The target was a KOW domain-containing protein from Tumebacillus: MRPHLGQIVLVTQGKETGNYAVIVGIPGPKTVLLADGAKRKSDAPKRKNLAHIQLLPHRDEVLTAELEQKGQVQNALLRGCLNRFKRSFVQSNDEAKRGSDLSGER

The starting antibody Fv, numbered sequentially along each chain, was: VH: EVQLQESGPSLVKPSQTLSLTCSVTGDSNSIKVVSWIRKFPGNKLEYMGYIYPGGFEYYHPSLKSRISITRDTSKNQHYLQLSSVTTEDTATYYCANYALSYWGEGTLVTVSA VL: DIVLTQSPATLSVTPGDSVSLSCRASQSVDDDLHWYQQKSHESPRLLIKYASTLMSGIPSRFSGSGSGTDFTLSINSVETEDFGMYFCQQTYMGQITFGGGTKLEIK

The two are predicted to dock like this:
């Protein structure tokens, strides 16, 4: 599987292991640029080697179109994309959290 | 209705630096990454490069020692500098968005003594 | 570097003819192959992205096919406005190159 703009990834090595991020650039054959709209904002993406991420089969179409047209997306769009992904594939396990009306962490 | 417009000199002498500006106008969702492309006499296109946010740049390998692409996003202006030009750099220069779906009109630059 | 070879270099046709333009890559570029048209006195225009996706506003007589190394742009019933240059371009893994072009001209 090759990387695509707008694709969601899991970071598998380094300080940010376990974090989800979005591919916002592909500067060369072995690297990607990652942002999440929070710790890694869109104006300061992080270079990562492909060997240090897991490519996930999730790609936001609106975010991808904005990246292709404009070359950068707003942080809110990045956060929204990742939050929707986490609710769909991660939050289902979080419903086991204790607490009545407490909105658990993800 | 995004518009891109190249500006700069039409004549440059050999050994000088070619400097061009791409101005982006239109919708509030301004283009943030601009690509530079040139078309030689004889209808050959060359992708020259771009710069990503955070200062990550891509340049055509044959130009890497002579090219600089910069931007001022507060002015929606993007800049191309090509140093030590020769007559082989005579071309029409275009700026475009990252996906090359919007192009400027192009500006012919002639390098001649 | 990934080299794109377009053939033929020039294609002379009569309006109404159907034509195919070839682009061959020196190594697989998957579907990261795009087609541009440039008419006289105009800037290049993106026709097809990702080998076969027709851009909005491009006439349906244009189509693209292929993957890997062999790609084709087809024009079904050429119109007088279609004459000009056609370029393929690849973006595989962040590498960006253009083909040498095919000139479509009136016979």
């Amino acid at each position: 599987m090759r990387p695509h703009l707008g694709q969601i990834v899991l970071v598998t090595q380094g300080k940010e292991t376990g974090n989800y991020a979005v591919i916002v650039g592909i500067p060369g054959p072995k690297t990607v640029l990652l942002a999440d709209g929070a710790k890694r904002k869109s104006d300061a993406p992080k270079r990562k080697n492909l060997a240090h991420i897991q490519l996930l089969p999730h790609r936001d179409e609106v975010l991808t179109a904005e990246l292709e047209q404009k070359g950068q997306v707003q942080n809110a769009l990045l956060r929204g994309c990742l939050n929707r992904f986490k609710r769909s594939f991660v939050q289902s396990n979080d419903e086991a959290k204790r607490g009545s009306d407490l909105s658990g962490e993800r | 209705e995004v518009q891109l417009q190249e500006s700069g000199p039409s004549l440059v002498k050999p050994s000088q630096t070619l400097s061009l500006t791409c101005s982006v106008t239109g919708d509030s969702n301004s283009i943030k990454v601009v690509s530079w492309i040139r078309k030689f006499p004889g209808n050959k296109l060359e992708y020259m490069g771009y710069i990503y946010p955070g200062g990550f740049e891509y340049y055509h390998p044959s130009l890497k020692s002579r090219i600089s692409i910069t931007r001022d996003t507060s002015k929606n202006q993007h800049y191309l500098q090509l140093s030590s030009v020769t007559t082989e750099d005579t071309a029409t220069y275009y700026c475009a968005n990252y996906a090359l779906s919007y192009w400027g009109e192009g500006t012919l630059v002639t390098v001649s003594a | 570097d990934i080299v794109l070879t377009q053939s033929p270099a020039t294609l002379s046709v009569t309006p109404g003819d159907s034509v195919s333009l070839s682009c061959r890559a020196s190594q697989s570029v998957d579907d990261d192959l795009h087609w541009y048209q440039q008419k006289s006195h105009e800037s290049p225009r993106l026709l097809i992205k990702y080998a076969s996706t027709l851009m909005s506003g491009i006439p349906s007589r244009f189509s693209g096919s292929g993957s890997g190394t062999d790609f084709t742009l087809s024009i079904n019933s050429v119109e007088t406005e279609d004459f000009g240059m056609y370029f393929c371009q690849q973006t595989y893994m962040g590498q960006i190159t253009f083909g040498g072009g095919t000139k479509l001209e009136i016979k």

All structures and binding outcomes described here were predicted by computer, not measured.

The first step combined VH S30→G, VH A99→S and VL D30→E, and the binder was predicted to bind more tightly. In CDR-H3, S99 kept alanine's backbone hydrogen bond to E68 in the target's helix and added another to the same residue's backbone, as a small hydroxyl side chain can. VL E30 in CDR-L1 kept the salt bridge to target R2, while VH position 30 still only grazed target K70. VH Y52 also settled against target P27. The extra hydrogen bond was a plausible contributor, though it was not isolated. All three substitutions entered the working design.

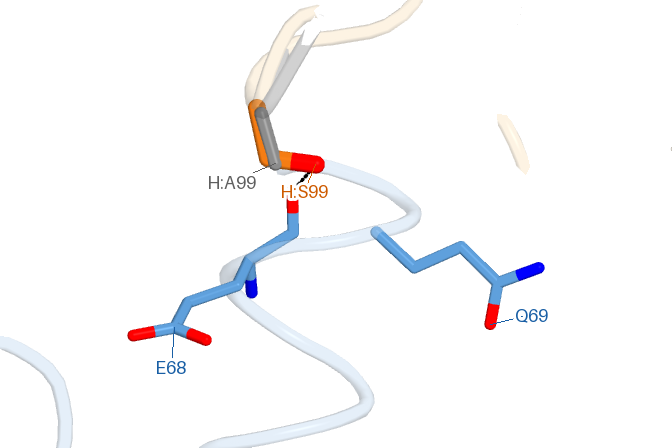
VH A99→S beside target E68 and Q69, with the old side chain gray, the new one orange and target residues blue. The close-ups each come from a single predicted structure, whose polar contacts are dashed; the discussion ignores those that don't recur across predictions.

With VH S99→L and VL Y92→R, the modelled grip was far looser than before. Leucine could not supply serine's extra hydrogen bond, and neighbouring VH Y98 lost contact with target E68. In CDR-L3, a tyrosine that had rested against target R2 became a positive charge beside it. Repulsion probably added to the cost, and neither substitution was kept.

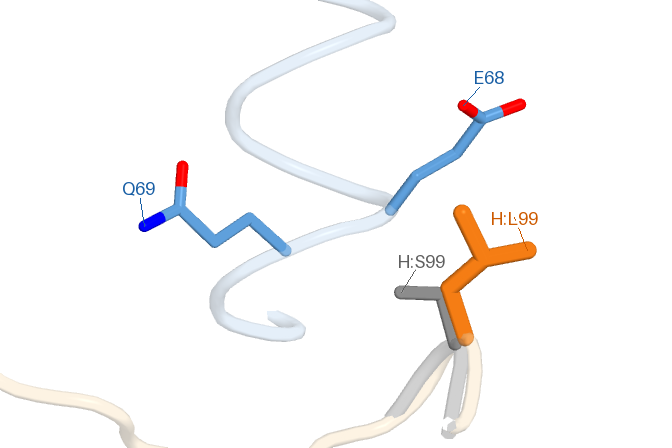
VH S99→L with target E68 and Q69.

The predicted outcome for VH K32→G, VH G54→P and VL E30→D, against the working design, was a large loss. G32 in CDR-H1 kept the backbone bond to target K70 but had no side chain to lay against target Q72. In CDR-H2, proline, which lacks an amide hydrogen, touched target P45 but gave up glycine's backbone bond to target D43. VL D30 still paired with R2. Elsewhere, VH Y52 shifted off target I26 and P27, and the salt bridge from VL K49 to target E68 broke. A new one between VH D27 and target K70 evidently did not compensate.

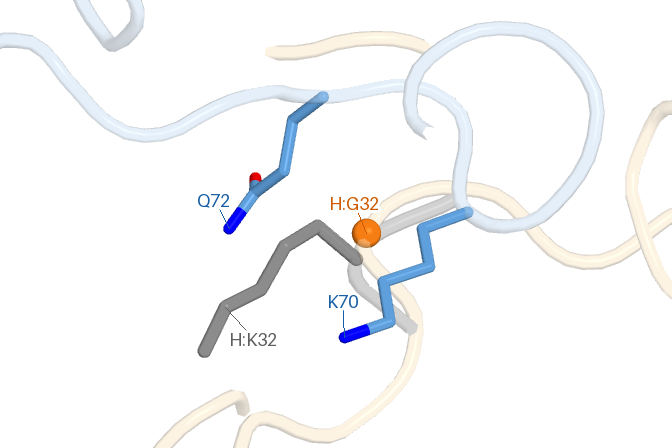
VH K32→G with target K70 and Q72.

Grafting VL E30→D and VL Y92→D onto the working design greatly loosened its predicted grip. Both original residues had lain against target R2, but the variant could not be placed reliably, so its contacts were unknown. Aspartate at 30 had served in the starting design, which cast more suspicion on position 92. An aromatic face may have suited the arginine better than another carboxylate beside the already acidic CDR-L1.

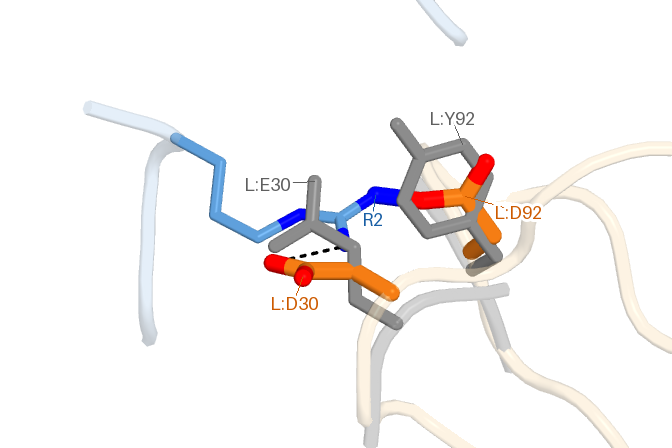
VL E30→D and VL Y92→D around target R2.

Under VH G54→Y and VL D32→Y, predicted binding was severely impaired. Again no dependable complex emerged. VH G54 had brought its backbone up to target D43, where a bulky ring might not fit, and VL D32 had formed a salt bridge to target R2 that tyrosine could not reproduce. Either could have accounted for the loss.

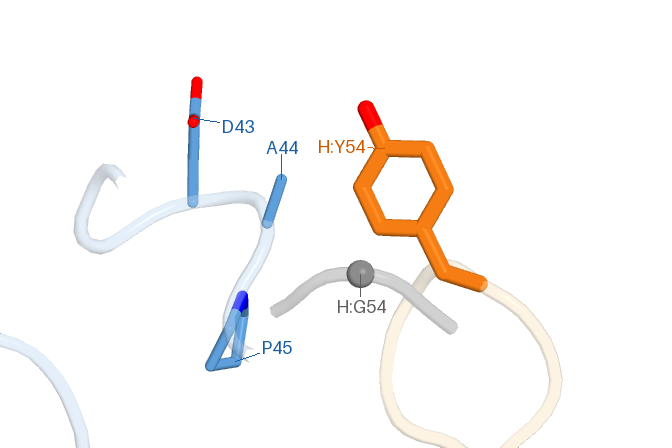
VH G54→Y near target D43, A44 and P45.

With VL E30→D, D31→S and G94→T, the binder appeared in the model to bind much less tightly. Its placement was too uncertain to read contacts from. Serine removed one of the charges that had paired with target R2, and threonine put a branched side chain in CDR-L3 where glycine had skimmed target I26 and P27. Weaker attraction and crowding were both possible.

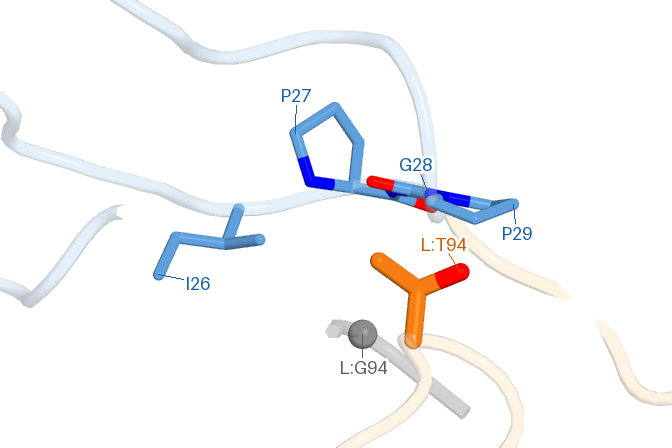
VL G94→T, laid onto the earlier design's pose, near target I26, P27, G28 and P29.

The variant with VH S99→N and VH Y102→F had a tighter predicted grip than before. N99 gave up serine's extra hydrogen bond but held the backbone bond to target E68 and lay against both E68 and Q69. F102 no longer made tyrosine's contact with Q69, while VL M93 gained one with target R2. A modest polar side chain may have suited this polar stretch of helix, although the contacts did not clearly explain the gain. Both substitutions joined the working design.

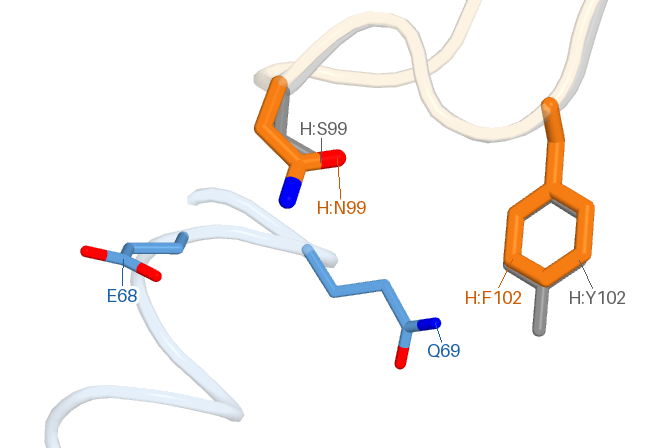
VH S99→N and VH Y102→F with target E68 and Q69.

For VH Y52→A with VH N99→S, the computed outcome was a wash. In CDR-H2, Y52 had covered target G25, I26, P27 and L33 and hydrogen-bonded to the I26 backbone, whereas alanine only brushed L33. S99 regained its extra bond to target E68 and let go of Q69. VH P53 reached target P45, and VL Y50 stopped packing against E68. That so much contact could go without a net penalty suggested the tyrosine was dispensable. The working design stayed as it was.

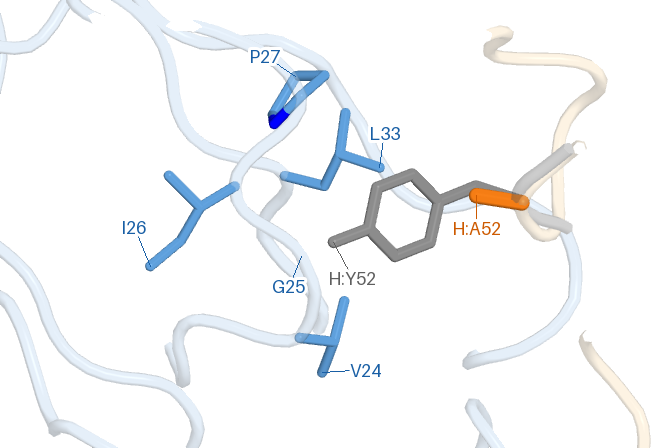
VH Y52→A with target V24, G25, I26, P27 and L33.

Introducing VH Y52→W and VL E30→Y loosened the modelled grip. Tryptophan kept target G25 and L33 and reached V24 and G71, but lost P27 and the hydrogen bond to I26. VL Y30 lay against target R2 without a salt bridge, and VL M93 lost its R2 contact. Since alanine at 52 had also dropped the I26 bond with no net harm, the missing charge or the indole's bulk seemed the likelier cause.

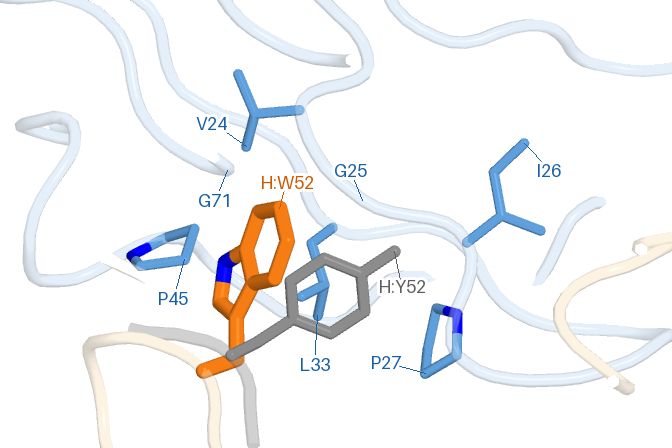
VH Y52→W with target V24, G25, I26, P27, L33, P45 and G71.

Predicted binding under VH F56→R, VH N99→S and VL M55→E was impaired. F56 in CDR-H2 had rested on target L33, P45 and R47; arginine left L33, stayed against R47 and hydrogen-bonded to the P45 backbone. S99 again traded contact with Q69 for its extra bond to E68. VL position 55 in CDR-L2 made no lasting contact as either residue, yet target E68 lost its salt bridge to VL K49 and its packing with VH Y98 and VL Y50. That erosion may have mattered most, perhaps because the new glutamate disturbed the charges around E68.

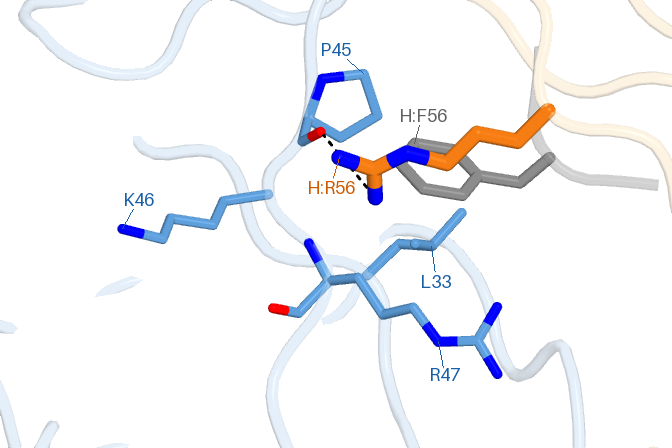
VH F56→R with target L33, P45, K46 and R47.

With VH Y52→I and VH P53→Y, the binder was expected to bind less tightly. Isoleucine retained only target L33 from the patch Y52 had covered, while Y53 touched target D43 and Q72 just as proline had. Given that an even smaller residue at 52 had been tolerated, the loss more plausibly reflected CDR-H2 losing proline's rigidity or accommodating isoleucine's branching poorly.

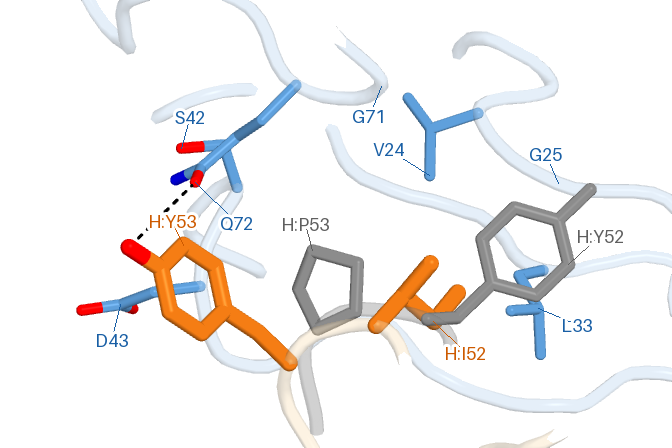
VH Y52→I and VH P53→Y with target V24, G25, L33, S42, D43, G71 and Q72.

The computed grip of the VH G54→P, F56→D and S101→V variant was far looser than before. No trustworthy pose was obtained. Proline again constrained a position where glycine had sat close to target D43 and P45. Aspartate might have complemented target R47, but it removed a ring that had also covered L33 and P45. S101 in CDR-H3 had only grazed target Q69, and the three effects could not be separated.

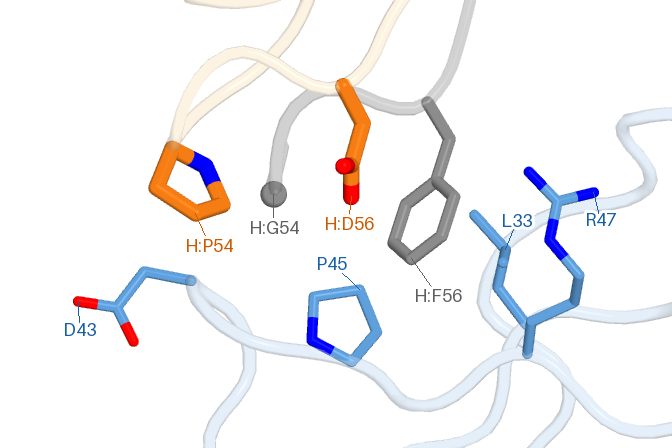
VH G54→P and VH F56→D, laid onto the earlier design's pose, near target L33, D43, P45 and R47.

For VH Y52→A with VH F56→R, the predicted outcome was a gain over the working design. A52 again barely reached target L33, and R56 gave up L33 and P45 but lay against R47 despite their like charges, an arrangement that flat guanidinium groups can adopt. Meanwhile VH P53 gained target P45, VH Y58 gained P27, and VL D32 packed against R2. Removing both rings may have let CDR-H2 seat differently. Each substitution had appeared earlier without a gain, but with other partners that included VH N99→S, so neither could be credited alone. Both were carried forward.

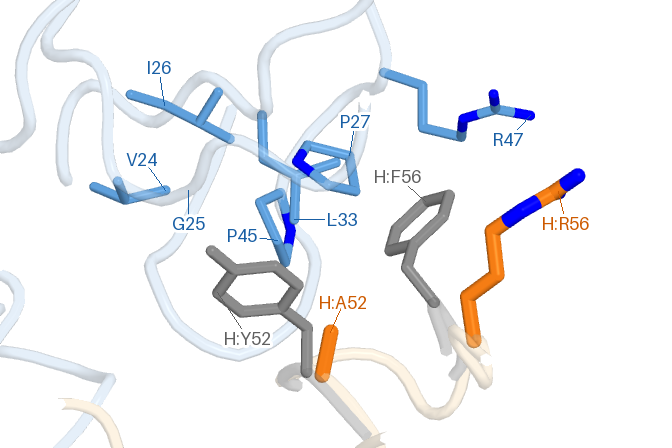
VH Y52→A and VH F56→R with target V24, G25, I26, P27, L33, P45 and R47.

Adding VH P53→Y, VH Y58→H and VL K49→Y greatly loosened the predicted grip. Y53 kept target D43 and Q72 and exchanged P45 for S42, and H58 still touched P27. The framework substitution at VL 49 abolished the salt bridge to target E68. Backbone bonds from VH K32 and V33 to target K70, and from VH G54 to D43, also disappeared, with VH G30 and K32 bonding to Q72 instead. The VH loops seemed to have slipped out of register, consistent with a structural role for the proline.

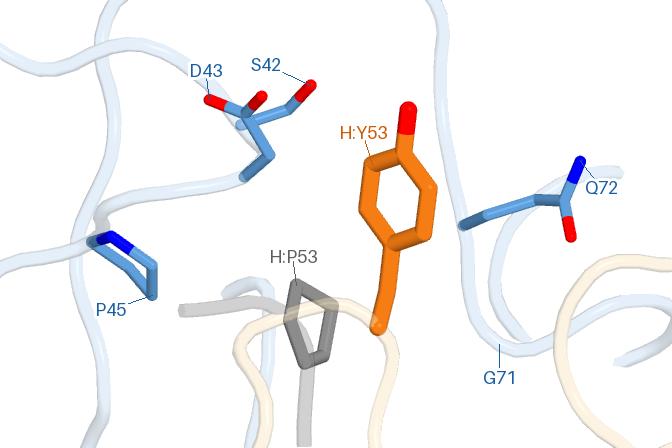
VH P53→Y with target S42, D43, P45, G71 and Q72.

Under VH V33→W and VL G94→L, modelled binding was badly impaired. The complex could not be predicted with confidence. V33 in CDR-H1 had bonded to the backbone of target K70 and nestled against G71, while VL G94 had lain close to target I26, P27 and G28. Both substitutions probably put too much bulk where the chains approached closely.

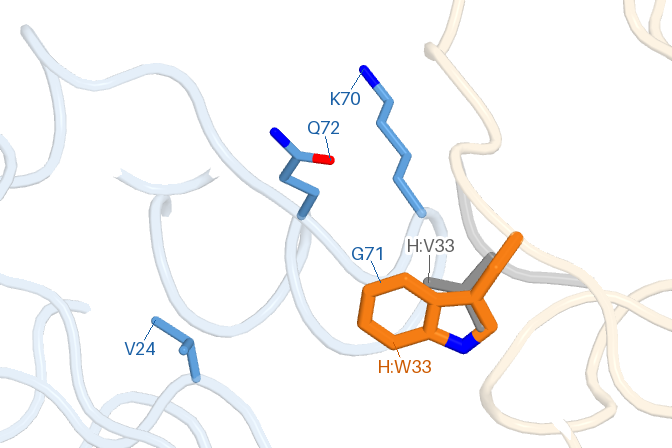
VH V33→W, laid onto the earlier design's pose, near target V24, K70, G71 and Q72.

The best design overall was the one reached with VH Y52→A and F56→R, which also carried VH S30→G, A99→N and Y102→F and VL D30→E relative to the start. It had a confidently modelled interface and was predicted to bind far better than the starting Fv.

Its sequence was: VH: EVQLQESGPSLVKPSQTLSLTCSVTGDSNGIKVVSWIRKFPGNKLEYMGYIAPGGREYYHPSLKSRISITRDTSKNQHYLQLSSVTTEDTATYYCANYNLSFWGEGTLVTVSA VL: DIVLTQSPATLSVTPGDSVSLSCRASQSVEDDLHWYQQKSHESPRLLIKYASTLMSGIPSRFSGSGSGTDFTLSINSVETEDFGMYFCQQTYMGQITFGGGTKLEIK

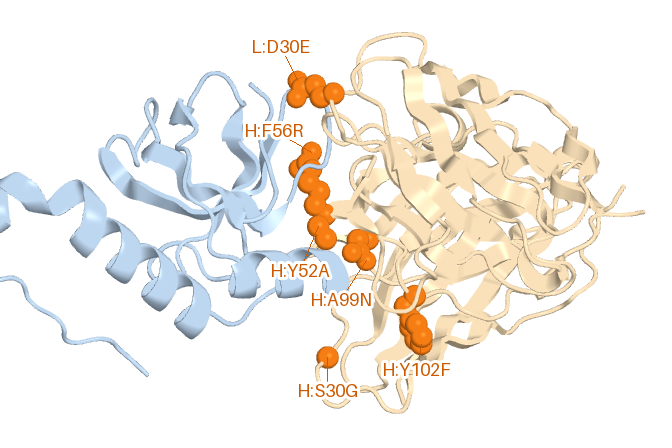
The final complex, with the target pale blue, the binder pale orange and side chains that differ from the start as orange spheres.

The predictions favored a binder that met the backbone of target E68, Q69 and K70 with hydrogen bonds from VH 97 to 99 and VH K32 and V33. That went with a compact residue at VH 33, a modest polar one such as asparagine at VH 99, and VL K49 and Y50 engaging E68. Around target R2 they favored acidic residues at VL 30 to 32, backed by packing from VL Y92 and M93. Against target D43 and P45 they favored proline and glycine at VH 53 and 54. Alanine at VH 52 with arginine at VH 56 outperformed the original aromatic pair, with R56 meeting target R47 and VH Y58 meeting P27.

Although substitutions were always tested together, the predictions argued against replacing VH P53, VH G54 or VL G94, enlarging VH V33, putting either charge at VL 92, or giving up the salt bridges to target R2 and E68.